Interviewer: A phenylalanine on one strand of the target, a PilZ domain-containing protein from an Anaerolineales bacterium, lies beneath the first two CDR loops of our nanobody.

The target sequence is MSTQRKEPRKKLMAFTPVYDLRHKTLLGFVSDLTMKGAMVIGEKSVEVEKHFILGIEFPEAPPTMSATRIVVPARVAWCRQEEGPQNFNIGFEFTEVSAENGAVVEAVLARYQFRSVLDKSDLES

The starting nanobody is QVQLQESGGGLVQAGGSLRLSCAASGSTSGISYYGWYRQAPGKQREFVAISFKRLRLYAGSVKGRFTISRDNAKNTVYLQMNSLEPEDTAVYYCNVSVGMERYWGQGTQVTVSA

Predicted structure:
Amino acid sequence: MSTQRKEPRKKLMAFTPVYDLRHKTLLGFVSDLTMKGAMVIGEKSVEVEKHFILGIEFPEAPPTMSATRIVVPARVAWCRQEEGPQNFNIGFEFTEVSAENGAVVEAVLARYQFRSVLDKSDLES
Amino acid sequence: QVQLQESGGGLVQAGGSLRLSCAASGSTSGISYYGWYRQAPGKQREFVAISFKRLRLYAGSVKGRFTISRDNAKNTVYLQMNSLEPEDTAVYYCNVSVGMERYWGQGTQVTVSA
Repeated sequence: MSTQRKEPRKKLMAFTPVYDLRHKTLLGFVSDLTMKGAMVIGEKSVEVEKHFILGIEFPEAPPTMSATRIVVPARVAWCRQEEGPQNFNIGFEFTEVSAENGAVVEAVLARYQFRSVLDKSDLES
Repeated sequence: QVQLQESGGGLVQAGGSLRLSCAASGSTSGISYYGWYRQAPGKQREFVAISFKRLRLYAGSVKGRFTISRDNAKNTVYLQMNSLEPEDTAVYYCNVSVGMERYWGQGTQVTVSA
């Protein structure tokens, strides 16, 4: 987490693709990322407690790494329909984070800001 | 294999408009999304917009000014950019996903003068 309290509107990265690696399908796009999980915006609902092997793709490799993708097992913690049809927010909890994946996520979070746009009071500018 | 060709960039004064196009060719039957990213000199590549099924996602800095659209028959995605600002100056890249492979265009320069 590289930002402090009043977040600038200029975000370096949001909405990177997230794949279900077992079925080779696109689930949606990351809107928030932490060391423990990810929020994904997609077009279909998913069942809470379902387990996935996620492929999360980044536009560029972090400066000290060659990988542009992490592969992480995850469980659906929640799924919520948003405005309009085919707009779902999916909360994934990572069930295992290897040291290698953890290092990639840390480097990504240090370099990019993934923010939910859920709290409008923090989007002053 | 998929090849992407961007066009429509150029020089425009602040407040002006441009329409970018990206035509996909080759093995295009499995394209799952079209996206636009941009990169200004000395900065990291950043997200601009994505078209995925009926879902349209925009970066906060361009929402309300930029519109992504596509023509599936021509395998082409567009980015209509209105109310351009000098901060929109960047190379704009088209991006698609086929299966789990991502493909990038070579980019088109957009320069917005004050």

How should we read the designs?

Designer: All structures and effects on binding are computational predictions, not measurements. Numbering runs sequentially along each chain, without an antibody scheme, so that phenylalanine is target Phe29. Substitutions are always in the binder, and each design is compared with the template, the best so far.

Interviewer: In CDR2, Ile50 rests on target Phe29, and Leu57 on target Phe15, Phe29 and Ile41. Do Ile50Ala and Leu57His together weaken or strengthen the grip?

Designer: They greatly weaken the predicted grip, leaving no reliable pose. Shrinking one hydrophobic side chain and making the other polar probably leaves this greasy patch poorly covered.

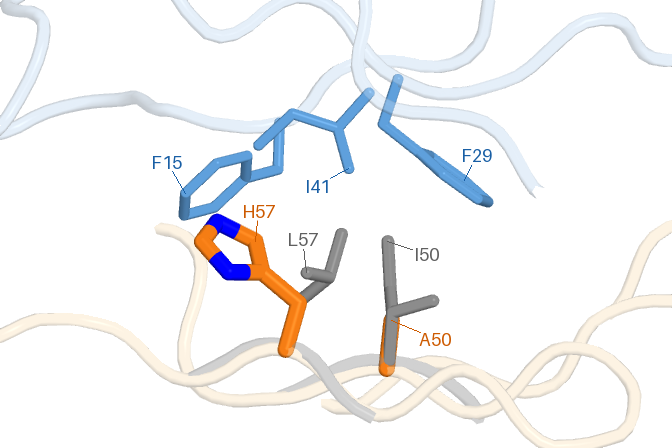
Ile50Ala and Leu57His laid onto the template's pose by target Phe15, Phe29 and Ile41, with old side chains gray, new ones orange and target residues blue. Dashes in these pictures mark polar contacts in a single prediction; the text follows the consensus of the predictions, so the two can differ.

Interviewer: Next come Leu55Ile, Ser97Gly and Arg102Met. Leu55 touches target Ile41, Gly42 and Asn87. In CDR3, Ser97 hydrogen-bonds to target Tyr19, and Arg102 lies against target Pro17 and Glu57. Is binding enhanced?

Designer: Yes, predicted binding is enhanced, and this becomes the template. Ile55 meets target Gly42 and Glu43, Gly97 loses the hydrogen bond, and Met102 keeps the arginine's partners. That contact may need length more than charge, but no single substitution can be credited.

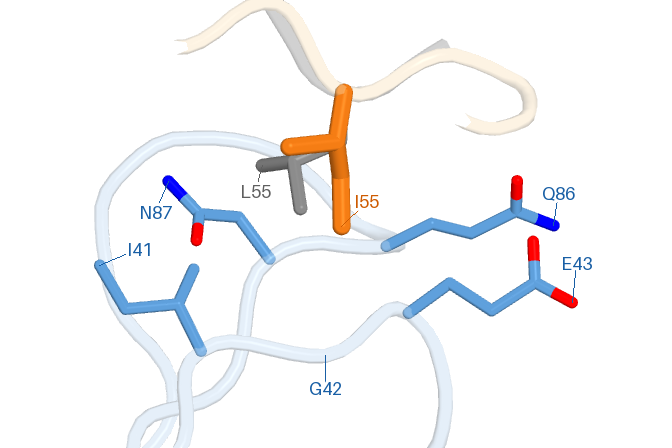
Leu55Ile beside target Ile41, Gly42, Glu43 and Asn87.

Interviewer: Arg56 in CDR2 has no steady partner on the target. Is Arg56Trp a gain, a loss or neutral?

Designer: Neutral, by prediction. The pose shifts and binder Lys53 gains a salt bridge to target Glu43, but the tryptophan finds no lasting contact, so its bulk seems to go unused.

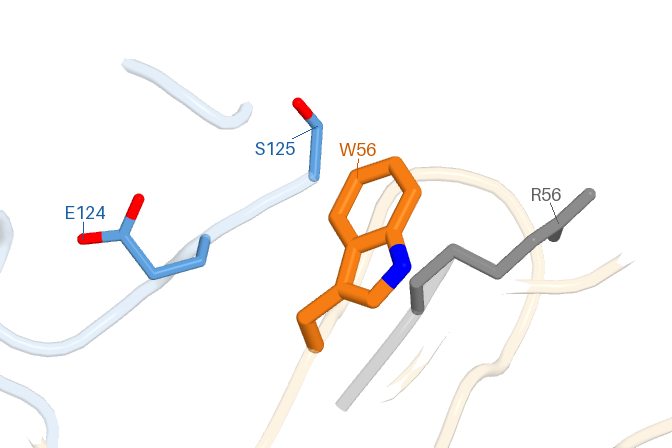
Arg56Trp with target Glu124 and Ser125.

Interviewer: Tyr33 in CDR1 covers target Pro17, Leu26 and Phe29. Arg54 grazes target Pro85 and Gln86, and Glu101 has no steady contact. What is your verdict on Tyr33Pro, Arg54Lys and Glu101Asp?

Designer: Very unfavourable: expected binding drops and the pose becomes uncertain. The other substitutions are conservative, so I suspect the proline, which removes the aromatic ring and constrains the backbone.

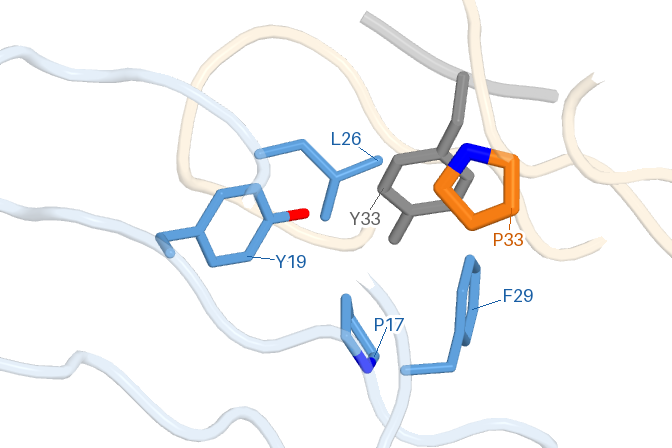
Tyr33Pro near target Pro17, Tyr19, Leu26 and Phe29.

Interviewer: Tyr33 and Ile50 share target Phe29, while Ile55 touches target Gly42 and Glu43. What do Tyr33Glu, Ile50Leu and Ile55Asp do to the grip?

Designer: They sharply weaken it in the prediction, and no convincing complex forms. Plausibly, a carboxylate at 33 suits the hydrophobic surface poorly, and one at 55 repels target Glu43.

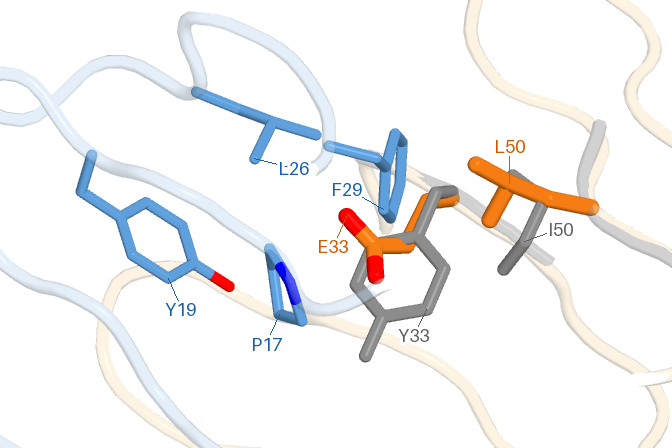
Tyr33Glu and Ile50Leu laid onto the template's pose by target Pro17, Leu26 and Phe29.

Interviewer: Does Tyr33Met with Arg54Ser and Ile55Phe enhance binding? These replace the ring over target Phe29, a light touch on target Gln86, and the contact with target Gly42 and Glu43.

Designer: No, predicted binding is much diminished, without a dependable pose. Methionine may be a poor stand-in for a flat ring, or phenylalanine may be too bulky at 55.

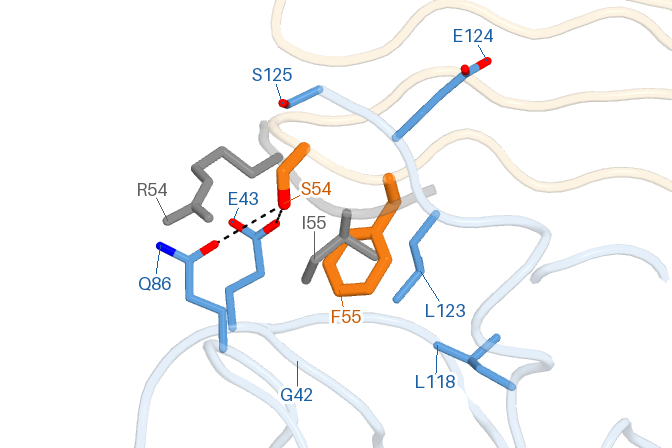
Ile55Phe and Arg54Ser with target Gly42, Glu43, Gln86 and Leu123.

Interviewer: Ser32 touches target Leu26, Phe52 lies over target Leu26, Gly28 and Phe29, and Lys53 meets target Glu43. How would you label Ser32Ala, Phe52His and Lys53Gly?

Designer: A predicted loss. His52 still reaches target Leu26 and Phe29, but Ala32 and Gly53 only brush their old partners. In the shifted pose, binder Arg54 gains a backbone hydrogen bond to target Glu43, while binder Met102 leaves target Glu57. Several thinner contacts may add up.

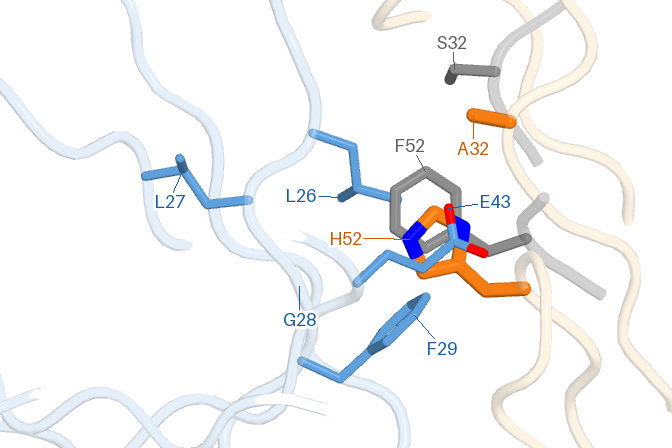
Phe52His and Ser32Ala by target Leu26, Gly28, Phe29 and Glu43.

Interviewer: Arg54 only skims target Pro85 and Gln86. What is the verdict on Arg54Gln alone?

Designer: Neutral; computed binding is flat. Glutamine still skims target Gln86, although binder Ser32 and Phe47 lose contact with target Leu26 and Ala14, respectively. The charge at this edge seems dispensable.

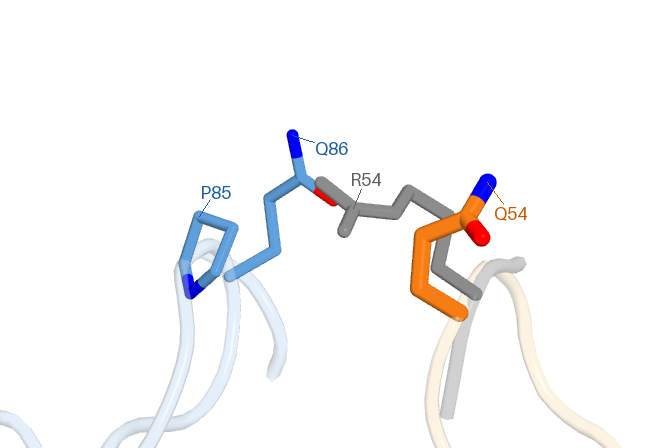
Arg54Gln beside target Pro85 and Gln86.

Interviewer: Back to Ile50, on target Phe29. Does Ile50Pro strengthen or weaken the grip?

Designer: It weakens the modelled grip severely. The binder shifts, and Pro50 meets target Phe15 instead. New contacts, such as binder Phe47 with target Leu12, do not compensate. Proline probably both uncovers Phe29 and disturbs the binder's strand, since it lacks a backbone NH.

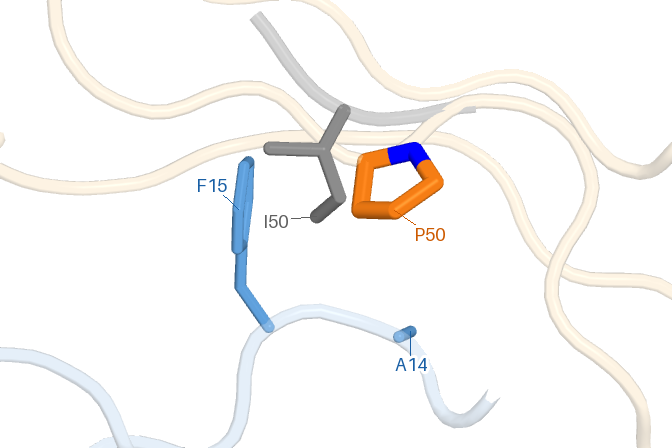
Ile50Pro by target Ala14 and Phe15, with the old binder laid onto the new pose.

Interviewer: Is binding enhanced by Tyr33Asp, Ile50Asp and Ile55Phe? The first two replace residues on target Phe29, the third a residue on target Gly42 and Glu43.

Designer: No, it is predicted to fall steeply, with no trustworthy placement of the binder. Burying two carboxylates against a hydrophobic surface would cost them their water and offer little in return.

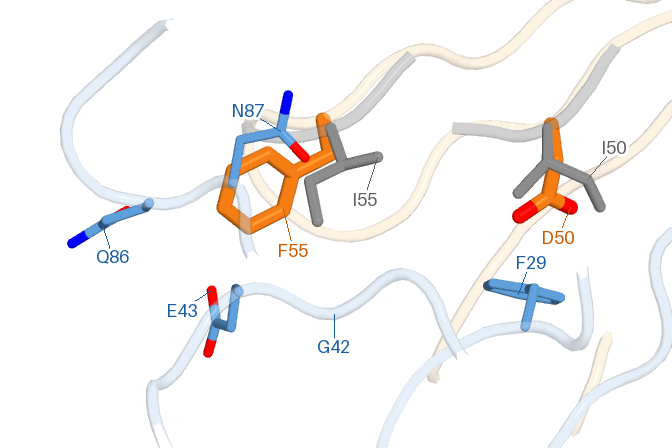
Ile55Phe and Ile50Asp laid onto the template's pose by target Phe29, Gly42 and Glu43.

Interviewer: Glu101 in CDR3 makes no lasting target contact. Gain, loss or neutral for Glu101Tyr?

Designer: A loss, as modelled. The pose moves and the tyrosine just brushes target Tyr19. Its bulk may unsettle the loop, but the contacts do not really explain the result.

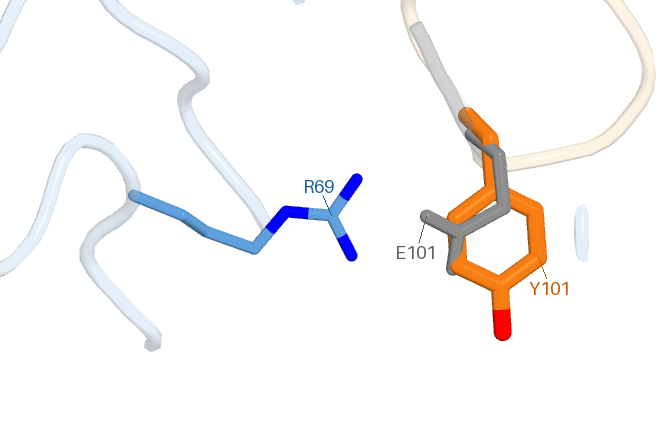
Glu101Tyr near target Arg69.

Interviewer: Tyr34 has no steady target contact, Phe52 covers target Leu26, Gly28 and Phe29, and Ile55 meets target Gly42 and Glu43. Your verdict on Tyr34Trp, Phe52His and Ile55Leu?

Designer: Neutral, with expected binding about level. Trp34 makes no steady contact either, His52 holds target Leu26 and Phe29, and Leu55 reaches target Ile41, Gly42 and Asn87. Binder Tyr37 loses a hydrogen bond to the backbone of target Phe15. Similar shapes seem tolerated, so histidine alone may not explain the earlier loss.

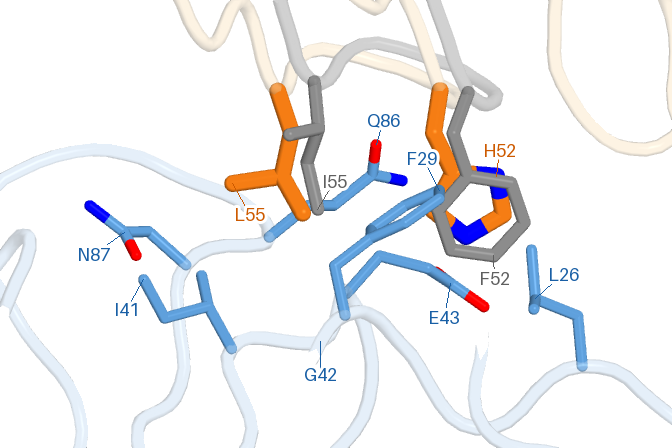
Phe52His and Ile55Leu among target Leu26, Phe29, Ile41, Gly42 and Asn87.

Interviewer: Return to Glu101, which lacks a steady partner. Does Glu101Asp alone alter the grip?

Designer: The predicted grip is essentially unchanged. Aspartate keeps the charge and lightly touches target Tyr19 and Arg69. This makes it a less likely culprit in the design with Tyr33Pro.

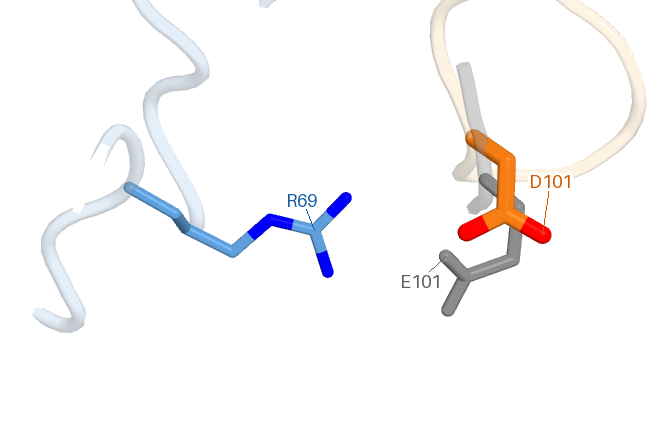
Glu101Asp near target Arg69.

Interviewer: Phe52 sits over target Leu26, Gly28 and Phe29. Does Phe52Trp enhance binding?

Designer: Yes, in the prediction, and it becomes the template. Tryptophan keeps those partners and adds target Leu27, Gly42 and Glu43, while binder Lys53 forms a salt bridge with Glu43. The broader ring apparently outweighs the losses: binder Ser32 and Tyr33 ease off target Leu26, and binder Tyr37 loses its hydrogen bond.

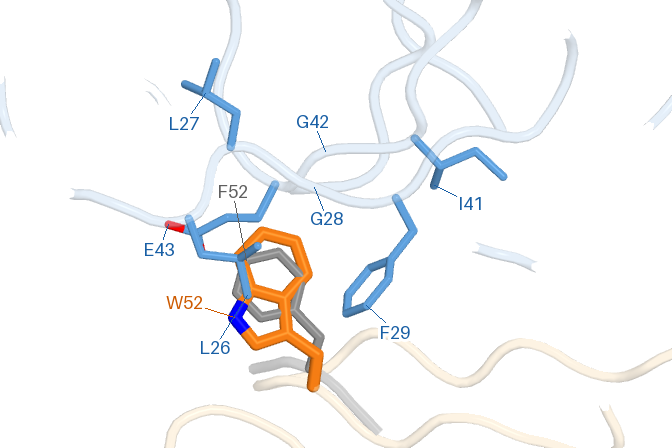
Phe52Trp with target Leu26 through Phe29, Gly42 and Glu43.

Interviewer: Trp52 now spans that patch, while Tyr34 is away from the interface. How do you label Tyr34Trp with Trp52Asn?

Designer: A large predicted loss. Trp34 has no steady partner, and Asn52 only grazes target Leu26, Phe29 and Glu43. The pose shifts, binder Lys53 loses its salt bridge, and binder Met102 leaves target Pro17. Losing the ring may matter in this setting, though the substitutions are not separated.

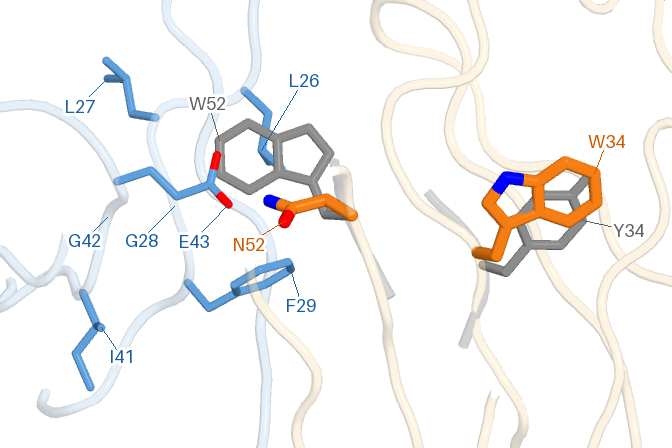
Trp52Asn and Tyr34Trp with target Leu26, Phe29 and Glu43.

Interviewer: Arg54 brushes target Gln86, and Ile55 touches target Glu43. Met100 rests on target Tyr19, Leu21 and Lys24, with a backbone hydrogen bond to target Arg69. What verdict for Arg54Ser, Ile55His and Met100Asn?

Designer: Strongly unfavourable for computed binding. Asn100 keeps those contacts and adds a backbone hydrogen bond to target Lys24. However, Ser54 loses touch, His55 moves to target Leu118 and Leu123, and binder Trp52 leaves target Leu26 and Gly28. The displacement of CDR2 is the likelier cause.

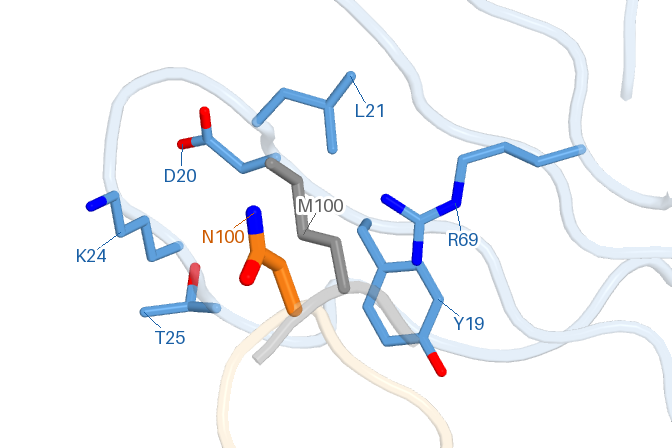
Met100Asn among target Tyr19, Leu21, Lys24 and Arg69.

Interviewer: Ser32 and Tyr58 lightly touch target Leu26 and Phe15, respectively, and Ile55 meets target Glu43. Do Ser32Lys, Ile55Arg and Tyr58Leu tighten or loosen the grip?

Designer: They loosen it greatly, as predicted. Lys32 rests on target Leu26, Leu58 has no steady contact, and Arg55 reaches target Leu118 and Leu123 and hydrogen-bonds to target Asn87. As the pose shifts, binder Phe47 leaves target Phe15 and binder Leu57 leaves target Phe29. Peripheral contacts seem a poor trade for central ones.

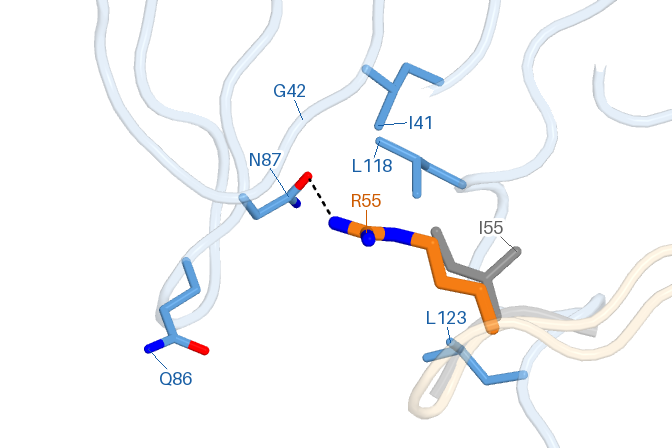
Ile55Arg by target Asn87, Leu118 and Leu123, with the old binder laid onto the new pose.

Interviewer: Trp52 covers target Leu26 through Phe29, Gly42 and Glu43, and Lys53 has its salt bridge to Glu43. Is binding enhanced by Trp52Asn with Lys53Gly?

Designer: Yes, predicted binding is enhanced, giving a new template. Asn52 touches only target Phe29, Gly53 has no steady contact, and binder Met102 leaves target Pro17. But binder Ser32 gains a hydrogen bond to target Tyr19, binder Arg45 a backbone hydrogen bond to target Arg111, and binder Ile50 a contact with Pro17. Each substitution appeared earlier in a poorer design, so context matters. Perhaps together they let a smaller, more flexible loop settle differently.

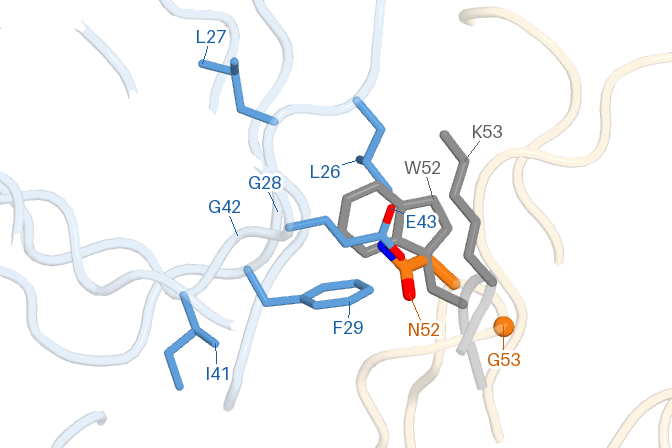
Trp52Asn and Lys53Gly with target Leu26, Phe29 and Glu43.

Interviewer: Which design is best overall?

Designer: That last one, with a confidently modelled interface and far better predicted binding than the start. It carries Phe52Asn, Lys53Gly, Leu55Ile, Ser97Gly and Arg102Met.

Its sequence is QVQLQESGGGLVQAGGSLRLSCAASGSTSGISYYGWYRQAPGKQREFVAISNGRIRLYAGSVKGRFTISRDNAKNTVYLQMNSLEPEDTAVYYCNVGVGMEMYWGQGTQVTVSA

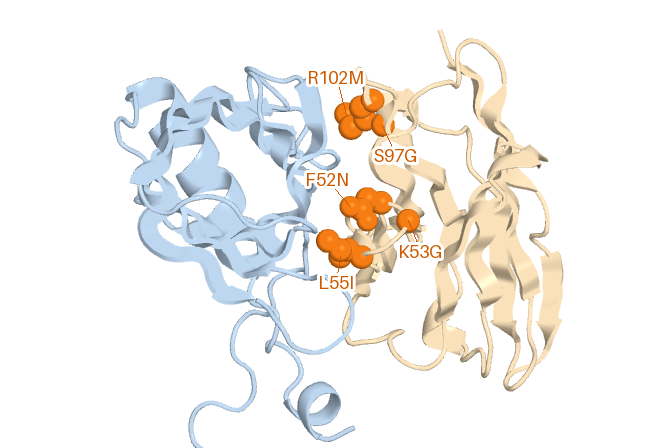
The final complex, with the target pale blue, the binder pale orange and side chains that differ from the start as orange spheres.

Interviewer: What does this target want from a binder?

Designer: The predictions favor hydrophobic cover over target Phe15, Pro17, Phe29 and Ile41, supplied by the binder's aromatic Tyr33 and Phe47 and aliphatic Ile50 and Leu57. They favor isoleucine or leucine at binder 55, beside target Gly42. Binder Met100 rests by target Tyr19, Leu21 and Lys24, with its backbone bonded to target Arg69, and framework residues add contacts around target Pro59, Glu60 and Arg111.

Binder 52 and 53 are best chosen as a pair: tryptophan with lysine does well, and asparagine with glycine better. Binder 54 and 56 appear to matter less. The predictions argue against proline at 50 and tyrosine at 101. From combined substitutions only, they also caution against replacing Tyr33, putting acids over target Phe29, or placing charged or aromatic side chains at 55.